Mutational analysis of a minibinder against a CGNR zinc finger protein

The target is a CGNR zinc finger domain-containing protein from Actinomycetes.

Target sequence: MRDRFRFHGGRISLAFAATWCGRYRADGYDQLAVPEDFGHWLQAAGLTVDAPPVRPAELIQARELREATYRLVHPTTRDRPGRDDIDVVNLCAGHSGLRPVLGGDARSKRILSAQPVRACLAHLALDAIDILTGSLLEHVRECARHDCSILFLDTSRAQQRRWCDMSTCGNRTKVARHRQRDRRVTSNTR

Starting binder sequence: MKMTVKIKENGNTTRIIIKPSKKQQEEIVKIAKKLGAFVDRKGDLVLIFLSIGKRKINIVLDV

Predicted complex (target, then binder):
């Protein structure tokens, strides 16, 4: 059973990194298993109106960009950026023909291009560069649940966001702790 | 030395999930650090990020 695509990370390149589900779990899997999965992700992400056809070589490049982005922004590995990862990001960012267009509802963005998959790869690479070269990088965090590998941008005022998604990782942790306290009849320990 | 090992390939990334003994975990971490890997702890997991050439090896130690 496939999980839905996750877009709670705050930046499109972090949502892209989330397409490898469960990196630390034995049951983890890549949501981008075949070329059409990436086309569906591009549509779900709002970068294209329809899922564009994706060539096998373009899927390979998408996965390479995703993993390079993940390593470059990850709190554990970002202090020693790898040259090969920088090269992957720069290669994708150099794809020409990228043109974002405001959608008719004034609340959506599309990428116009004769080569829409390559243009979307460029868009994802440019978002990663924006994170890496600005003040945002230090706010990239990994979800606090021990078996979760989702990265998110913590823009909360006190920078205290610990979970990629409160409705999943955060609430499960809080509910379990609440039930445990109720059984033990413990004092309020916030 | 008998430990559960799961290996998954995805492009140039190899993911290895190992359920080692505590002593085996300590030895694996020492070797990983000598090889220049990033090592991090997350709950009971130890996370190792290693690069050999262009190949990336991500190891999860789950005691």
């Amino acid at each position: 059973m496939r999980d839905r695509f996750r877009f709670h990370g705050g930046r499109i390149s972090l949502a892209f990194a989330a397409t490898w589900c469960g990196r630390y779990r034995a049951d983890g899997y890549d949501q981008l298993a075949v070329p059409e999965d990436f086309g569906h992700w591009l549509q779900a992400a709002g970068l294209t109106v329809d899922a564009p056809p994706v060539r096998p070589a373009e899927l390979i490049q998408a996965r390479e960009l995703r993993e390079a982005t993940y390593r470059l922004v990850h709190p554990t590995t970002r202090d020693r950026p790898g040259r090969d990862d920088i090269d992957v990001v720069n290669l994708c960012a150099g794809h020409s023909g990228l043109r974002p267009v405001l959608g008719g509802d004034a609340r959506s963005k599309r990428i116009l291009s004769a080569q829409p998959v390559r243009a979307c790869l460029a868009h994802l690479a440019l978002d990663a560069i924006d994170i890496l070269t600005g003040s945002l990088l230090e706010h990239v965090r990994e979800c606090a649940r021990h078996d979760c590998s989702i990265l998110f941008l913590d823009t909360s005022r006190a920078q205290q966001r610990r979970w990629c998604d409160m409705s999943t990782c955060g609430n499960r942790t809080k509910v379990a702790r609440h039930r445990q306290r109720d059984r033990r009849v413990t004092s309020n320990t916030r | 030395m008998k430990m559960t090992v799961k290996i998954k390939e995805n492009g140039n990334t190899t993911r290895i999930i190992i359920k080692p003994s505590k002593k085996q975990q300590e030895e694996i971490v020492k070797i990983a650090k000598k090889l220049g890997a990033f090592v991090d702890r997350k709950g009971d997991l130890v996370l190792i990020f290693l690069s050999i050439g262009k190949r990336k090896i991500n190891i999860v130690l789950d005691v």

All structures and binding outcomes described here are computational predictions, and none has been measured experimentally.

1. The binder with R15P/L47D is predicted to bind far less avidly than the template, the best design so far and at this stage the starting sequence. In the template, R15 on strand 2 lies against target W20, and L47 on strand 4 against target Y24. The variant cannot be placed reliably on the target. Proline tends to disrupt a strand, and aspartate puts a charge where a hydrocarbon met an aromatic ring, so either mutation could be responsible. Neither is kept.

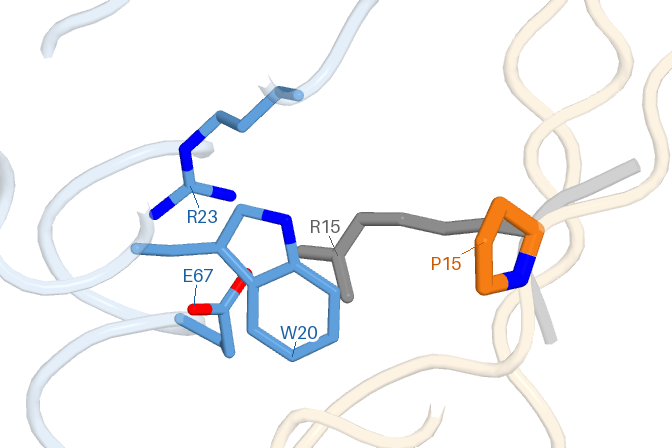
R15P overlaid on the template pose, with the old side chain in gray, the new one in orange, and target W20, R23 and E67 in blue. Dashes in these pictures mark polar contacts in a single prediction; the description keeps to bonds found in a majority of the models.

2. With K8F/L47M, the binder's predicted hold on the target loosens. K8 on strand 1 hydrogen bonds to the backbone of target G28, whereas F8 only grazes target A26 and G28. M47 still rests on target Y24, now joined by binder L45, but binder D40 comes close to the like charge of target E142. The lost bond, this repulsion or methionine's flexibility might contribute, and the template is unchanged.

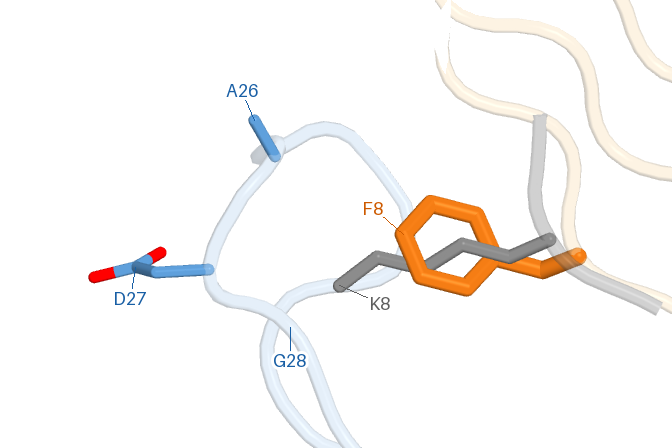
K8F beside target A26, D27 and G28.

3. The K56Q variant's modelled grip is looser than the template's. K56 on strand 5 lies against target R71, despite their shared positive charge, and forms a salt bridge with target D84. Glutamine preserves the contact with R71 but gives up the bridge, and binder I17 also loses touch with target R25. Relief from repulsion apparently fails to repay these losses, so K56 stays.

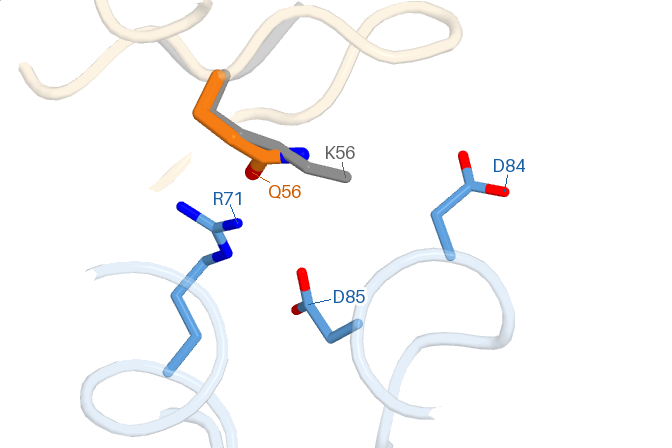
K56Q with target R71, D84 and D85.

4. For the K8Y variant, the computed verdict is a roughly equivalent binder. Tyrosine exchanges the hydrogen bond to the backbone of target G28 for packing against target A26. That bond therefore seems replaceable, which hints that its loss alone does not explain variant 2. The mutation is not adopted.

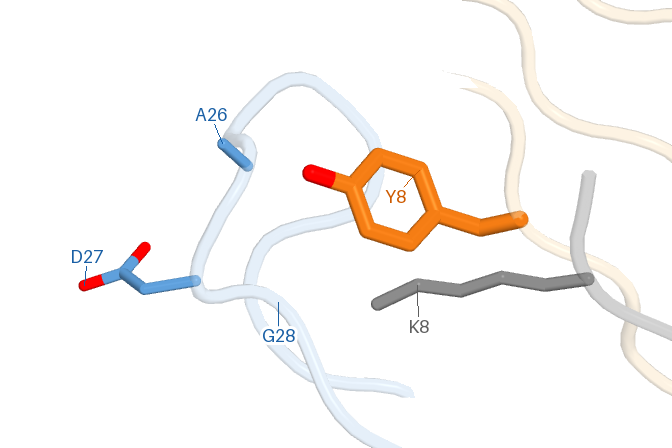
K8Y near target A26, D27 and G28.

5. The K42E variant, modelled with the target, appears to be a far weaker binder. K42 on strand 3 forms a salt bridge with target E142, hydrogen bonds to the backbone of target C143, R145 and C148, and leans on target H146. With glutamate, no dependable binding arrangement emerges. The site probably suits an ammonium group, whereas a carboxylate would repel E142 and could not donate hydrogen bonds to backbone carbonyls. K42 is retained.

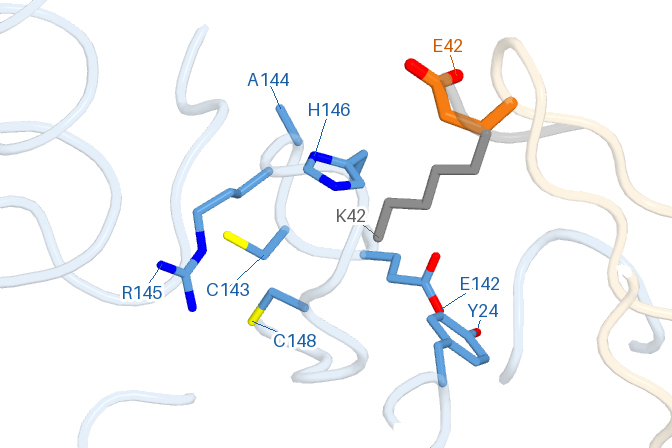
K42E superimposed on the template pose, among target residues including E142, C143, R145, H146 and C148.

6. The binder with K8S/R15I/G36K/K42N is expected to bind less avidly than the template. It adopts a different pose, in which S8, I15 and K36 have no lasting partners, whereas their predecessors contacted target G28, W20 and R80, respectively. N42 leaves the site around target E142 to lie against target R71 and D85, hydrogen bonding to the latter. Losing the lysine plausibly drives this rearrangement, although the four mutations are not separated here. All are discarded.

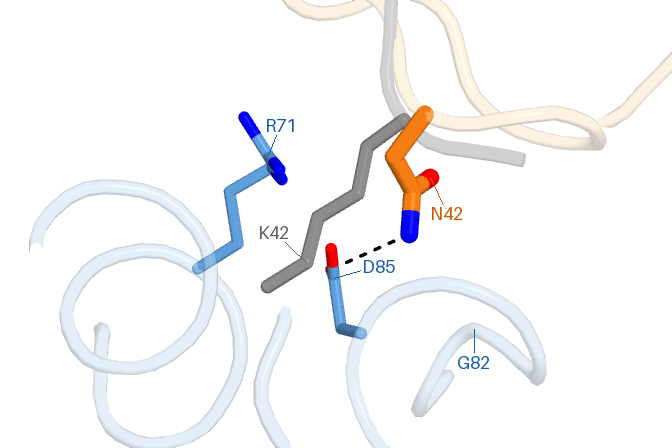
K42N with target R71, G82 and D85, the template binder laid onto the variant's pose.

7. With F38L, the predicted hold on the target is essentially unchanged. F38 on strand 3 covers target T76, T77 and R80, while the smaller leucine reaches only T77 and R80. An aromatic ring thus seems unnecessary here, but leucine offers no clear advantage and is not carried forward.

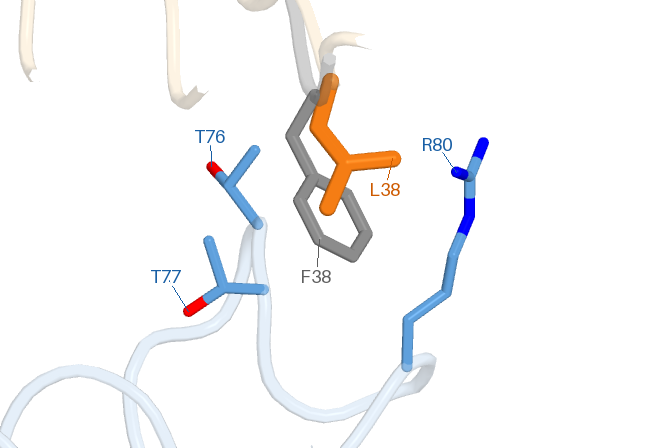
F38L alongside target T76, T77 and R80.

8. The K42T variant's computed grip is looser than the template's. The salt bridge and backbone hydrogen bonds around target E142 disappear, and the binder settles into another pose with T42 against target R71. Threonine is presumably too short, and lacks the charge, to stand in for lysine. A mutation at this position alone is therefore enough to alter the modelled pose. The template stands.

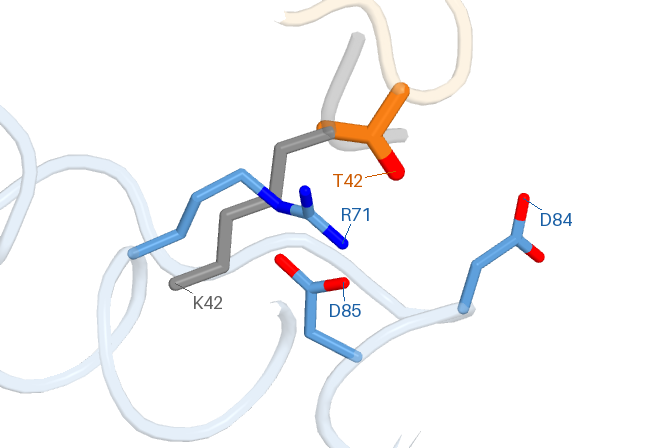
K42T with target R71, D84 and D85, the template binder laid onto the variant's pose.

9. For the R15Y/K42L/L45P/L47R variant, the predicted verdict is a severely impaired binder. In the template, R15 meets target W20, K42 occupies the site around target E142, L47 meets target Y24, and L45 brushes target Y24 and H146. The variant has no reliable placement from which to read new contacts. Removing K42 may be damaging enough, and a proline and a new charge in strand 4 could add to the cost. None of these mutations is kept.

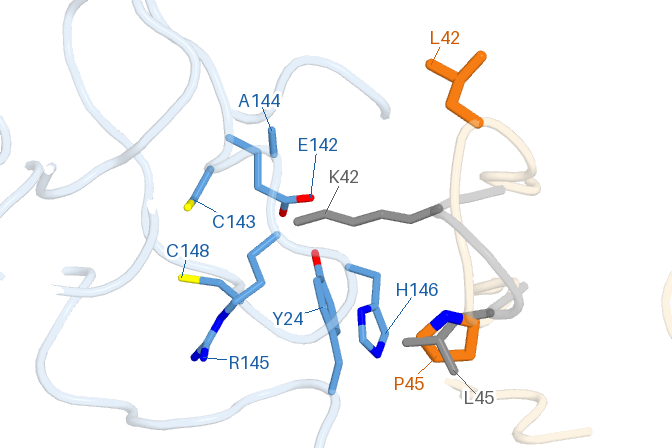
K42L/L45P overlaid on the template pose, near target residues including Y24, E142 and H146.

10. The V60T variant, modelled in complex with the target, seems about as good a binder as the template. On strand 5, threonine lies against target Y24 as valine does, and binder I17 also gains contact with that ring. The two side chains have a similar branched shape, which may explain why the hydroxyl is tolerated. V60 remains in the template.

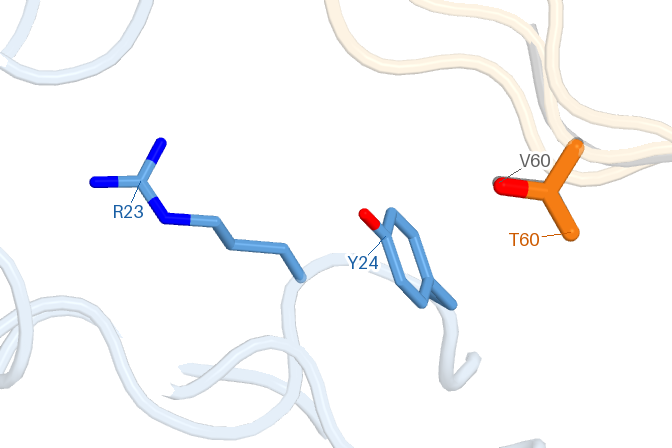
V60T next to target R23 and Y24.

11. The binder with R15L/K42L is predicted to bind far less avidly than the template. Leucines replace the arginine resting on target W20 and the lysine paired with target E142, and no convincing complex results. A leucine side chain can form neither a salt bridge nor hydrogen bonds, so the outcome fits the other K42 replacements, although the share due to R15L is unknown. Both mutations are dropped.

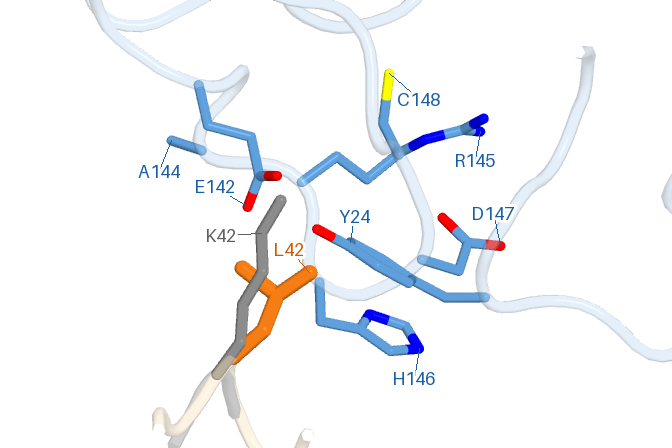
K42L superimposed on the template pose, with target residues including Y24, E142, R145, H146 and C148.

12. With I17F/D40N, the binder's predicted hold tightens. I17 on strand 2 contacts target R25 and A26, and the larger phenylalanine also reaches target Y24. On strand 3, N40 preserves aspartate's packing and hydrogen bond with target T76, while elsewhere binder K8 loses its bond to target G28. The gain may reflect broader aromatic contact, removal of a negative charge near target E142, or both. This variant becomes the template.

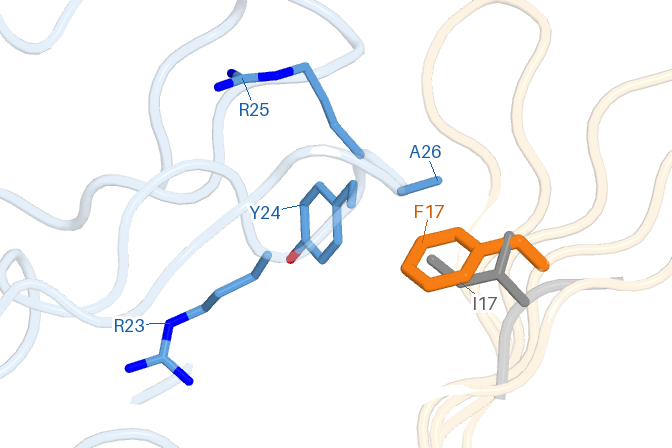
I17F with target R23, Y24, R25 and A26.

13. The N58L variant's modelled grip is tighter than that of the new template. N58 on strand 5 has no persistent contact with the target, whereas leucine settles against target Y24. In addition, binder K8 now touches target A26, and binder R15 hydrogen bonds to the backbone of target G22. Leucine probably extends the hydrophobic cluster around Y24 and may help seat the surrounding target loop. N58L is carried forward.

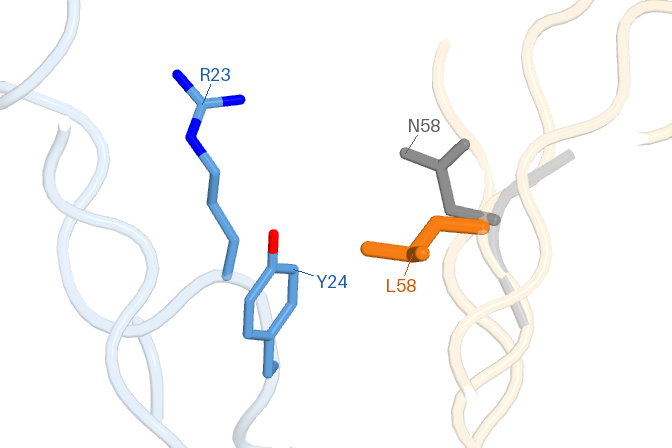
N58L beside target R23 and Y24.

14. For the F17N/L47Y variant, the computed verdict is a greatly impaired binder. Both F17 and L47 contact target Y24 in the template, with F17 also spanning target R25 and A26. The variant cannot be positioned with confidence. Asparagine may remove needed nonpolar surface, and tyrosine may crowd Y24, but their effects cannot be told apart. The template is left as it was.

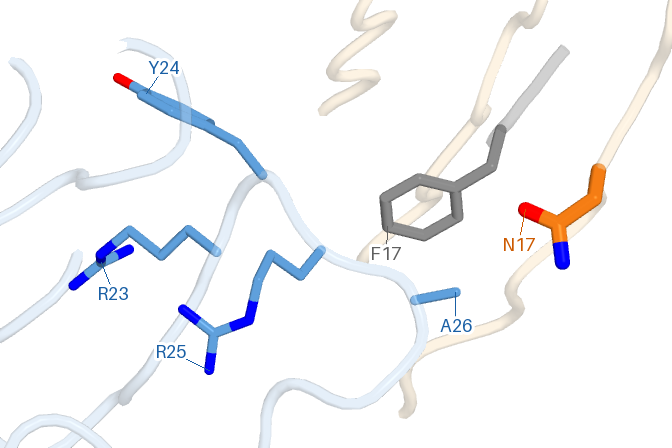
F17N overlaid on the template pose, with target R23, Y24, R25 and A26.

15. The A37G/F38A/L47V/K56D variant, modelled in complex with the target, appears to be a stronger binder. Loop residue A37 only skims target R80, and G37 makes no sustained contact. A38 keeps target T76 but gives up T77 and R80, while V47 maintains the contact with target Y24. D56 forms a salt bridge with target R71, replacing a lysine that paired with target D84 but faced R71's like charge. Elsewhere, binder N40 shifts its hydrogen bonding from target T76 to Y24 and E142, and binder N10 gains a bond to target R63. The charge reversal is a plausible contributor, as is a closer fit allowed by smaller side chains, but no mutation is tested alone. All four are adopted.

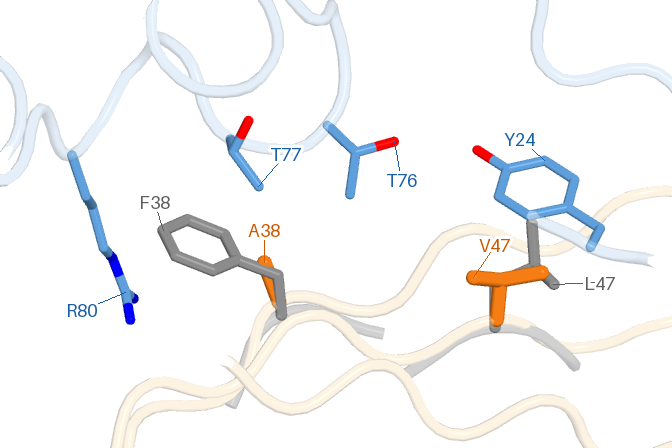
F38A/L47V with target Y24, T76, T77 and R80.

The best design overall is variant 15, which carries I17F/A37G/F38A/D40N/L47V/K56D/N58L. Its interface is modelled with confidence, and it is predicted to bind far better than the starting design.

Final binder sequence: MKMTVKIKENGNTTRIFIKPSKKQQEEIVKIAKKLGGAVNRKGDLVVIFLSIGKRDILIVLDV

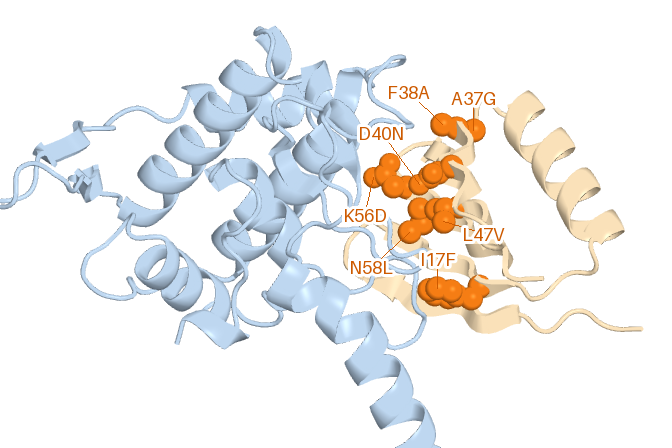
The whole final complex, with the target in pale blue, the binder in pale orange, and side chains that differ from the start as orange spheres.

The predictions favor a binder built around two features. The first is lysine at binder position 42, pairing with target E142 and bonding to the backbone of target C143, R145 and C148. Every variant that replaces it has weaker predicted binding. The second is a hydrophobic cluster around target Y24, formed by binder F17, L45, V47, F49, L58 and V60, in which only L58 has a benefit shown in isolation.

Around this core, the favored design places binder N10, T13 and R15 against target W20, with N10 bonding to target D30 and R63, and R15 to the backbone of target G22, R23 and R25. It has a neutral, hydrogen bonding N40 beside target E142. Binder position 56 seems to prefer a charge that finds a partner, whether aspartate for target R71 or lysine for target D84, over neutral glutamine. There is more latitude at binder positions 8, 38 and 60, which tolerate tyrosine, leucine and threonine, respectively.

Above all, the predictions argue against replacing K42. They also disfavor prolines in the strands, replacement of R15, a small polar residue at binder position 17, and charged or bulky aromatic residues at binder position 47, although these cautions rest on variants with several mutations.